How does a small protein hold on to a surface where greasy side chains lie among charges, hydroxyls and exposed backbone? It has to cover the nonpolar parts while giving any polar group it buries a partner as good as the water it displaces. That is the problem posed by this site on a nucleoside monophosphate kinase from Aquimarina, and the binder facing it is a 63-residue minibinder. All structures and binding effects here are predicted by computer, and none is measured in a laboratory.

The target sequence, which may be one domain of the enzyme: MKIISIIYPPSKSLYNKLNNLYQKNYKIIFLPEIIRNNVLNESDLWSSINKDILSGKPIKDRDVCNLILEQISKNIDENYILLGFPKTPQQLKNLEDFLEVKRIDYKLIGVFNELENDIILKESYREKNKIVEISNLDDLSSLLI

The starting binder: QKITKENLAQYEDKEDFDNEDGLYGLFPLKLKDGKYKAYFIYDEKPKIKILTRKELEKYVKIK

Folding the sequences together gives this model.
């Protein structure tokens, strides 16, 4: 499983661009789109998420992680682009632990804006994974081809 | 409030919509007065706005 984590600020236009160009090779995980498609989902996870949203509360970090891990677990033979996740060392550890507990063979690359100053997050990626720093999102095409 | 098939507005995303302020997702619930309770999803944080149809149509096409 190849996982490209784009820490560059996510947007709907970036999601649409990546989906249009790379949907044959990658499943693009964009949290707001997944939430929108599940607003009527009555599972325990989605009931918890939707209750918080309707109350104007932040989604719990554990629920965000479980949501994304649920999407990845649907097909372990897919490659993934994660938009804006993992964006903390704890989220990264949760992703790594899940994949390792499930014995999924994976390669994770963190893609950062060149101007990103979160040294702690970058070093957390480097412990087990690779990073790429880019100045322009058009540079993604050479990585994703 | 509960999300139901009856109160969830039917809409299409605008293809060229780039949201201001990092707005990533939107679902509007219909209100009895003809306005909409719009839930905007930002980095796991919702923002809730009461919008007229005209205001909501800046973001989506209402069916």
């Amino acid at each position: 499983m190849k996982i490209i984590s784009i820490i560059y600020p996510p947007s709907k236009s970036l999601y649409n661009k990546l989906n249009n160009l790379y949907q044959k090779n990658y499943k693009i995980i964009f949290l707001p789109e997944i939430i929108r498609n599940n607003v009527l989902n009555e599972s325990d996870l989605w009931s918890s998420i939707n209750k918080d949203i309707l109350s104007g509360k932040p989604i719990k970090d554990r629920d965000v992680c479980n949501l994304i891990l649920e999407q990845i677990s649907k097909n372990i033979d897919e490659n993934y682009i994660l938009l804006g996740f993992p964006k903390t060392p704890q989220q990264l550890k949760n992703l790594e632990d899940f994949l390792e507990v499930k014995r999924i063979d994976y390669k994770l690359i963190g893609v950062f804006n060149e101007l990103e100053n979160d040294i702690i997050l970058k070093e957390s990626y480097r412990e087990k994974n690779k990073i790429v720093e880019i100045s322009n999102l058009d540079d993604l095409s050479s990585l994703l081809i | 409030q509960k999300i139901t098939k009856e109160n969830l507005a039917q809409y299409e995303d605008k293809e060229d919509f780039d949201n201001e302020d990092g707005l990533y997702g939107l679902f509007p619930l219909k209100l009895k007065d003809g306005k909409y309770k719009a839930y905007f999803i930002y980095d796991e944080k919702p923002k809730i706005k009461i919008l007229t149809r005209k205001e909501l149509e800046k973001y989506v096409k209402i069916k």

Every mutation is in the binder. Each mutant is made from the running best and compared with it, beginning with the starting design.

The binder's Y39, on its second strand, rests against target I53 and L54. Before Y39H goes on the order sheet, is it expected to hurt binding?

Yes, predicted binding suffers, and the mutation is dropped. Histidine still reaches target L54 but loses I53. Its smaller, more polar ring probably covers this aliphatic pair less well.

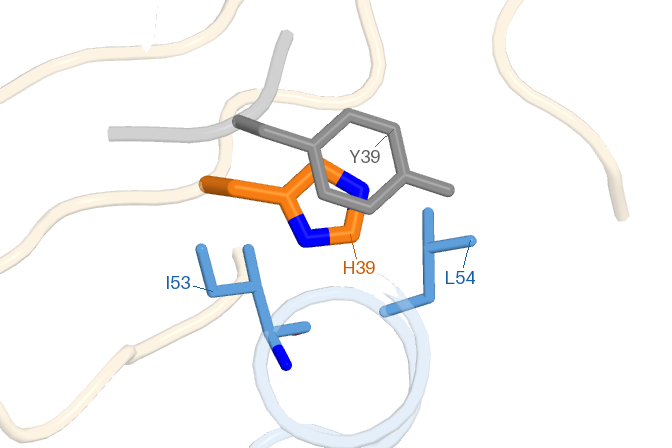
Y39H beside target I53 and L54, with the old side chain gray, the new one orange and target residues blue. Only one of the repeated predictions is pictured each time, with dashes for its possible hydrogen bonds; a bond that most other predictions lack is treated as absent in the text.

In the binder, K5 grazes target L40, D18 lies against target S13 and hydrogen bonds to it, and I41 sits on target P32, I35 and I53. How does a mutant with K5E, D18L and I41R stack up against the running best?

It is predicted to fall far behind and is discarded. It has no reliably modelled position on the target. Leucine cannot keep the aspartate's hydrogen bond, and arginine brings charge to a nonpolar patch, but the mutations' effects cannot be separated.

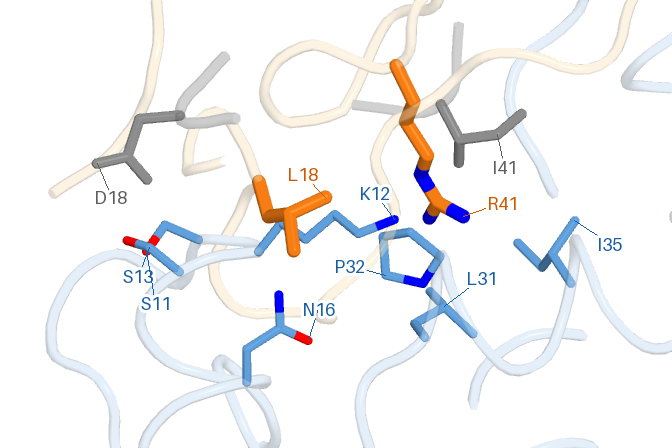
D18L and I41R laid onto the earlier design's pose, near target S11, K12, S13, N16, L31, P32 and I35.

Binder F17, in a loop, only brushes target K12. Is binding impaired by F17D?

Yes, it is impaired in the prediction, so the starting design stays. The aspartate finds no lasting partner. Elsewhere, binder K5 meets target L40, and binder G25 and L26 engage target R36, but the Y11 contact with target R36, the D18 bond to target S13 and the F27 contact with target I53 disappear. The effect seems indirect, perhaps through a shift of the loop.

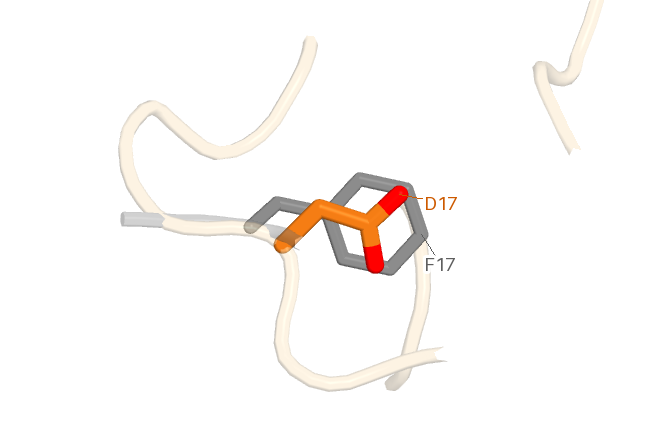
F17D, with no target residue close enough to be drawn.

Binder D18 hydrogen bonds to target S13 from the same loop. What happens if we go with D18E, which keeps the charge and adds a methylene?

Predicted binding gets weaker, and aspartate is kept. The mutant cannot be placed on the target with confidence. Charge alone seems insufficient here, and the carboxylate may need aspartate's shorter reach.

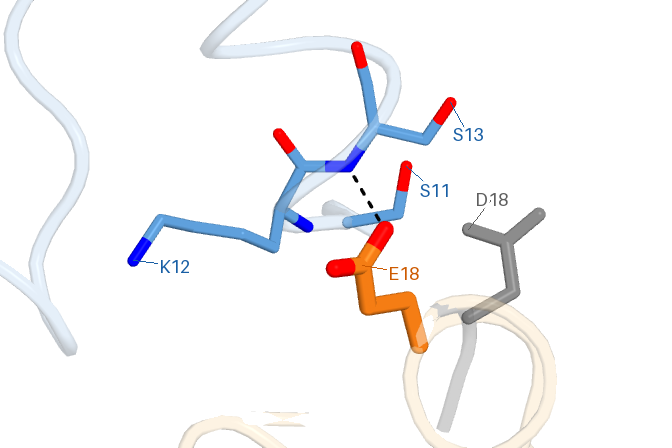
D18E beside target S11, K12 and S13.

Binder L8 lies on target V39 and L40, Y11 leans on target R36, and L26 just reaches that arginine. True or false: L8Q, Y11H and L26R together would cost some binding?

True, binding is predicted to drop, and none of them is carried forward. The modelled pose is uncertain. All three make the surface more polar, and R26 could put like charge near target R36, but no single mutation can be blamed.

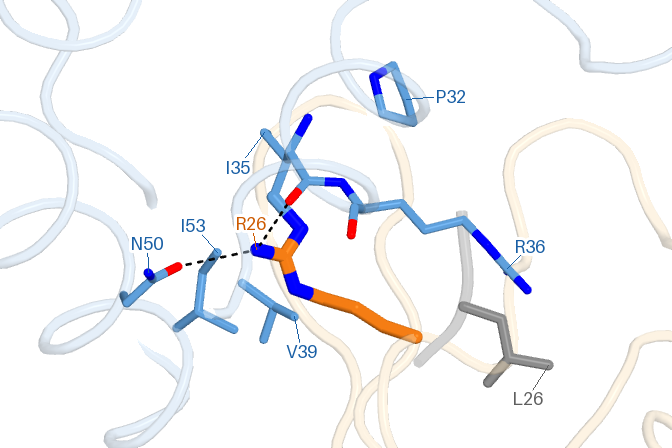
L26R among target P32, I35, R36, V39, N50 and I53.

Binder K2, near the N-terminus, makes only glancing contact with target L54. Before ordering K2H, should we expect it to hurt?

Yes, computed binding suffers, so lysine stays. No dependable pose emerges, and the faint original contact does not explain the loss.

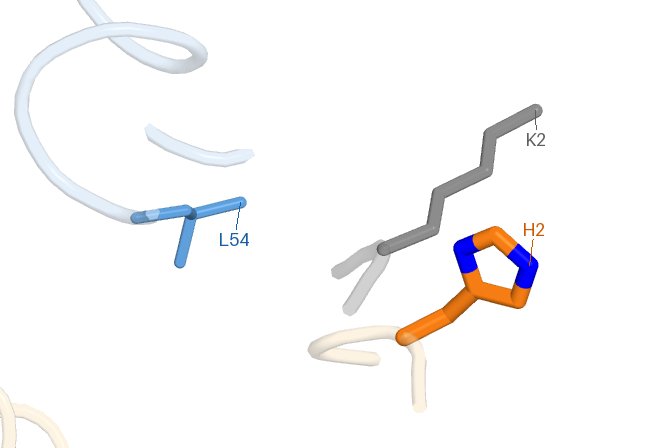
K2H near target L54.

Binder T4, in the same terminal loop, skims target L40. How does the T4F mutant compare with the running best?

It lands far behind in predicted binding and is set aside, with no trustworthy model of its interface. Although nonpolar target residues are nearby, a large ring may crowd them or disturb the loop that presents binder I3 and L8.

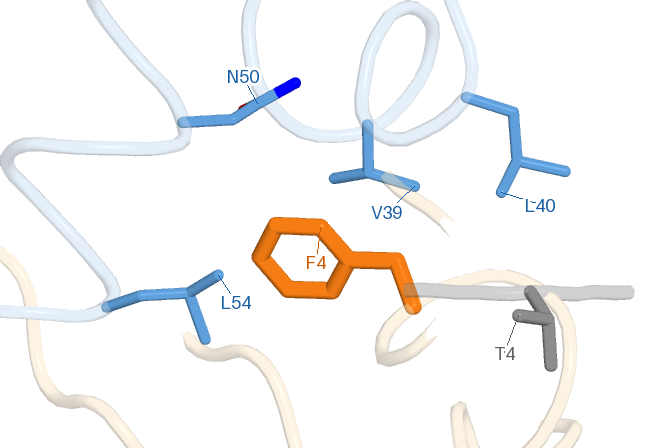
T4F near target V39, L40, N50 and L54.

Binder D13 forms salt bridges with target K12 and R36, while sitting near the like charge of target E33. Binder L26 and L29 lightly touch target R36 and L54, respectively. Is binding impaired by D13N, L26F and L29K together?

Yes, the prediction is for weaker binding, and the set is dropped. N13 still touches target R36 but forms no salt bridges, and neither F26 nor K29 holds a contact. Binder I48 gains target G56, while F27 loses target I53. The missing charge pairs may outweigh any relief from repulsion, though D13N is not tested alone.

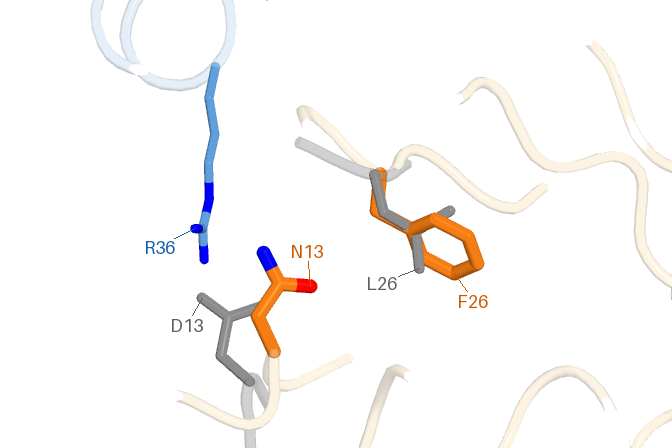
D13N and L26F with target R36, the old binder laid onto the new pose.

Binder E44, in the loop after the second strand, touches target L31, I59 and V64. It also makes a backbone-to-backbone hydrogen bond with I59 and a salt bridge with target K87. What happens with E44I?

Predicted binding improves, and this mutant becomes the running best. Isoleucine keeps the backbone bond and nestles against target I59 and V64, giving up L31 and the salt bridge. The likely gain is that a carboxylate no longer has to shed water among greasy neighbours. Binder D43 is also available to pair with target K87.

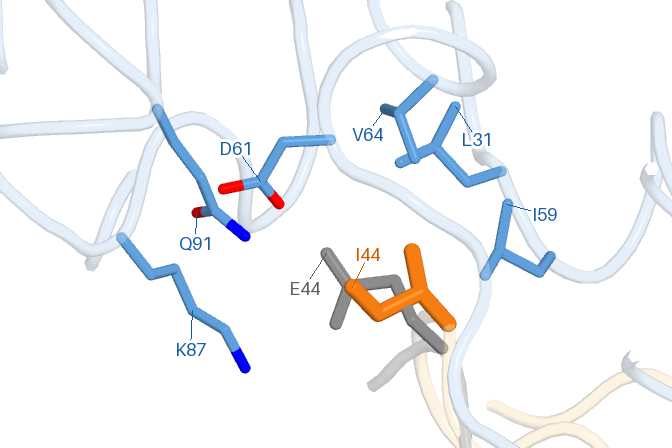
E44I among target L31, I59, D61, V64, K87 and Q91.

Binder Y39 still covers target I53 and L54. True or false: Y39E would cost the binder some of its hold?

True, and the predicted loss is large, so tyrosine remains. The mutant has no convincing pose. Taken with the histidine result, this suggests that the patch wants broad nonpolar cover and tolerates a charge poorly.

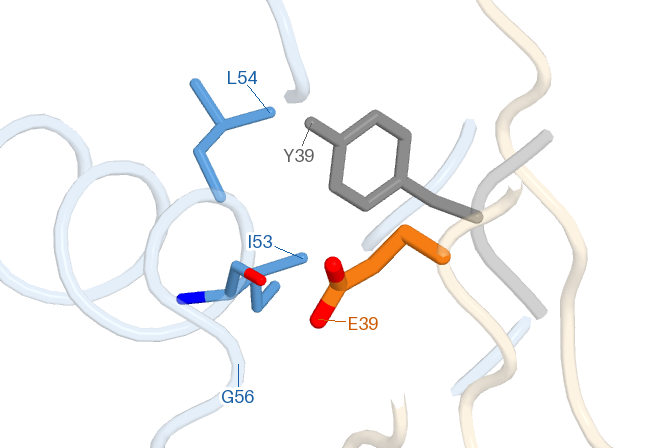
Y39E beside target I53, L54 and G56.

Binder I48, on the third strand, sits at the fringe of target I53, L54 and G56. Before I48V is ordered, is trimming one carbon expected to hurt?

Yes, modelled binding suffers, and isoleucine is retained. Valine makes no consistent target contact, and binder L8 comes away from target V39 and L40. The extra carbon may help seat the binder as a whole, though the contacts do not show how.

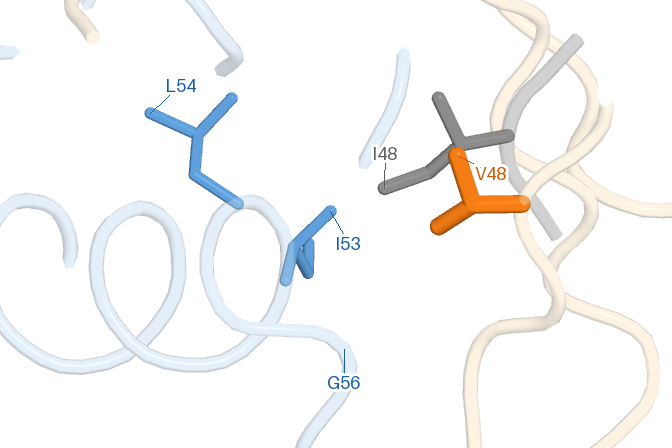
I48V near target I53, L54 and G56.

Binder I44 lies against target I59 and V64, with its backbone bonded to that of I59. How does I44Y stack up against the running best?

It comes out ahead in predicted binding and takes over as the running best. Tyrosine preserves the backbone bond and spans target L31, V64 and K87. Binder K5 gains target L40 and L26 gains target P32 and I35, while L8 loses target V39 and I41 loses target I53. Like isoleucine, the ring is uncharged, and it plausibly adds coverage by lying along the lysine's hydrocarbon stem.

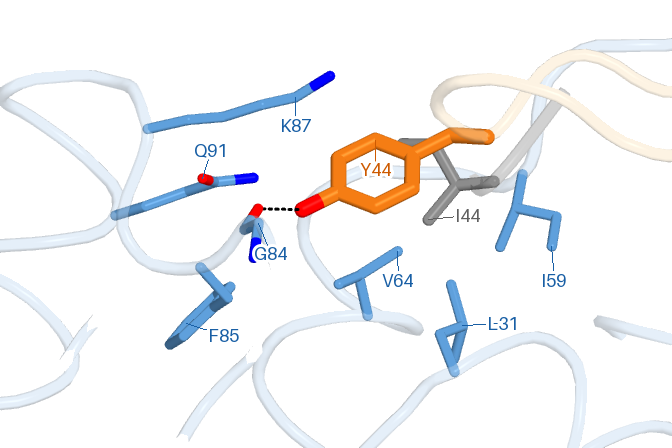
I44Y among target L31, I59, V64, G84, F85, K87 and Q91.

Binder P46, on the third strand, fits against target I53, G56 and K57. Is binding impaired by P46R?

Yes, severely in the prediction, and the mutation is discarded. Its pose is too uncertain to read contacts from. A long, positive side chain is probably ill suited to a close approach beside target K57.

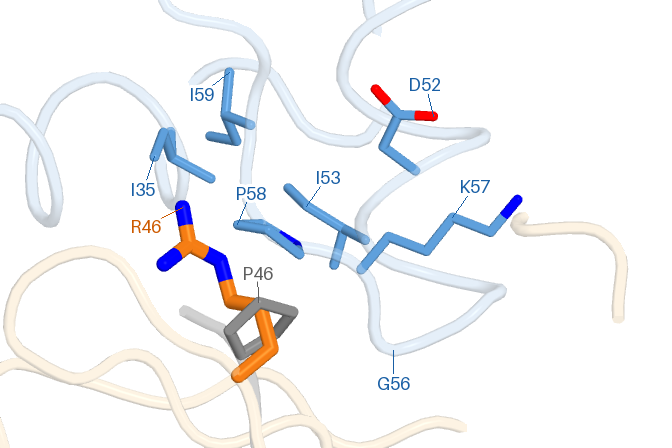
P46R near target I35, D52, I53, G56, K57, P58 and I59.

In the running best, binder D18 hydrogen bonds to the backbone of target K12. What happens if we go with D18V?

Computed binding gets much weaker, so aspartate stays. The complex cannot be modelled with any assurance. Valine is compact but has no side-chain acceptor. Together with D18E, this suggests that the position needs both short reach and hydrogen bonding.

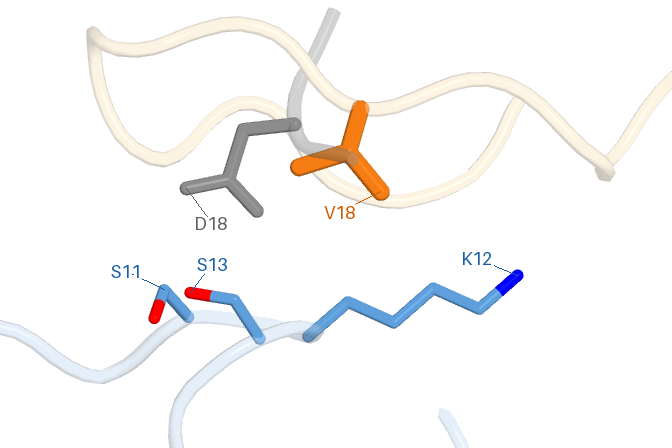
D18V beside target S11, K12 and S13.

Binder F17 now has no persistent target contact, G25 grazes target R36, and P46 rests on target I53, G56 and K57. True or false: F17D, G25L and P46T together would cost some binding?

False, the mutant gains predicted binding, and all three are carried into the new running best. T46 stays against target I53 and K57 and hydrogen bonds to the backbone of G56 and K57. L25 takes over a backbone hydrogen bond to target R36 from binder L26. D17 holds no contact, but binder D13 settles against target K12 and D18 bonds to target S13.

Threonine's small size and hydrogen bonding offer an appealing explanation, but the credit belongs to the set. F17D alone was unfavorable in the starting design, so it may be a passenger or may depend on its surroundings.

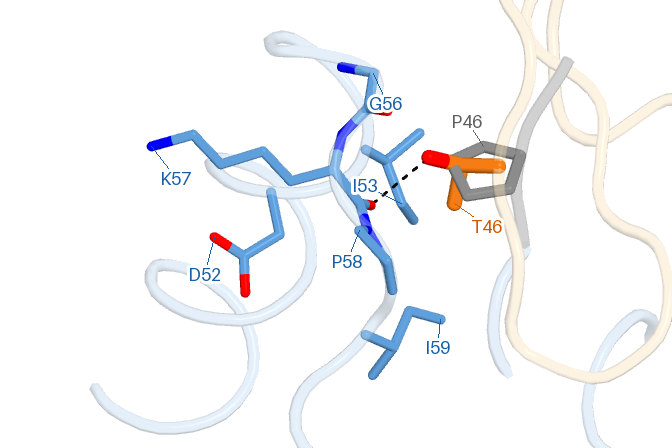
P46T near target D52, I53, G56, K57, P58 and I59.

Binder D18 now hydrogen bonds to target S11 and S13 and to the backbone of K12 and S13. Binder Y39 covers target I53 and L54, and D43 pairs with target K87. Before D18Y, Y39V and D43L go on the order sheet together, are they expected to hurt?

Yes, predicted binding suffers badly, and the set is dropped. Y18 finds no stable partner, V39 keeps only target I53, and L43 trades its salt bridge for contact with target P10. Binder K37 and T46 gain contacts, while L26 loses target I53 and Y44 loses target K87. The losses at 18 and 39 fit the earlier mutants, but their shares are unknown.

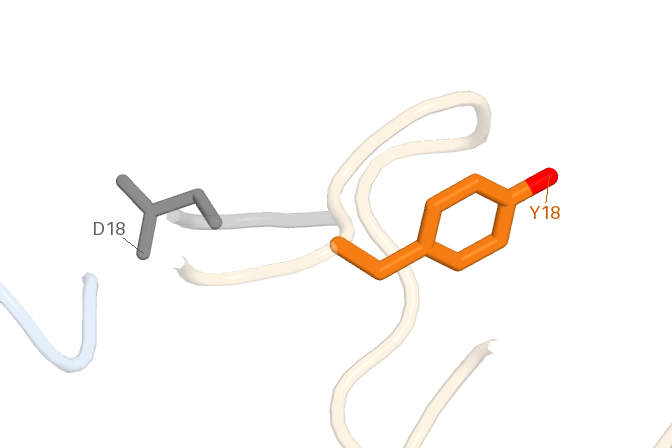
D18Y with the old binder laid onto the new pose and no target residue close enough to be drawn.

Binder I3 lies against target V39, N50 and L54, T4 brushes target L40, and D18 bonds to the target stretch from S11 to S13. How does a mutant with I3D, T4E and D18E compare with the running best?

It is predicted to trail far behind and is not kept. D3 and E18 have no lasting contacts, and E4 only skims target L54, although binder T46 gains target G56. D18E was already unfavorable alone, and putting acids beside a greasy patch probably adds to the cost.

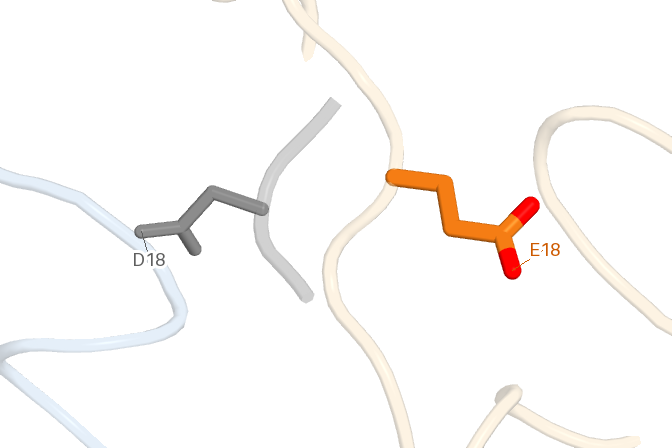
D18E with the old binder laid onto the new pose and no target residue close enough to be drawn.

Which design is best overall? It carries F17D, G25L, E44Y and P46T relative to the start. Its predicted binding is far better, and its interface is modelled with confidence.

The final sequence: QKITKENLAQYEDKEDDDNEDGLYLLFPLKLKDGKYKAYFIYDYKTKIKILTRKELEKYVKIK

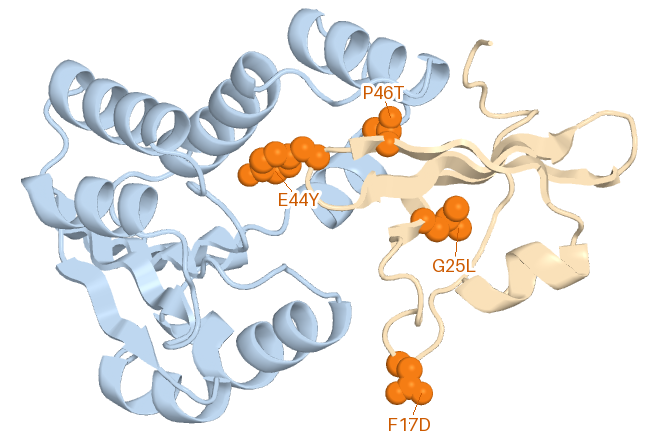
The final complex, with the target pale blue, the binder pale orange and side chains that differ from the start as orange spheres.

So what does this target want from a binder? The predictions favor nonpolar cover over target P32, I35, V39, L40, I53 and L54, supplied by binder I3, L8, L26, F27, Y39 and I41. At binder position 44 they favor an uncharged side chain, with tyrosine the best of those tried. It lies against target L31, V64 and K87, keeps the backbone bond to I59 and also bonds to the backbone of G84.

Among polar contacts, the predictions most clearly favor aspartate at binder position 18, facing target S11 to S13. The best design also pairs D13 with target K12 and R36 and D43 with target K87. Its Y11, Y24 and L25 backbone hydrogen bond to target R36, and a compact T46 bonds to the backbone of target G56 and K57, though none of these contributions is isolated.

The predictions argue against charge on the greasy patches, a smaller or more polar side chain at binder position 39, arginine at 46, and a longer or nonpolar replacement at 18. They also advise care at binder positions 2, 4 and 48, where even lightly touching residues are costly to change.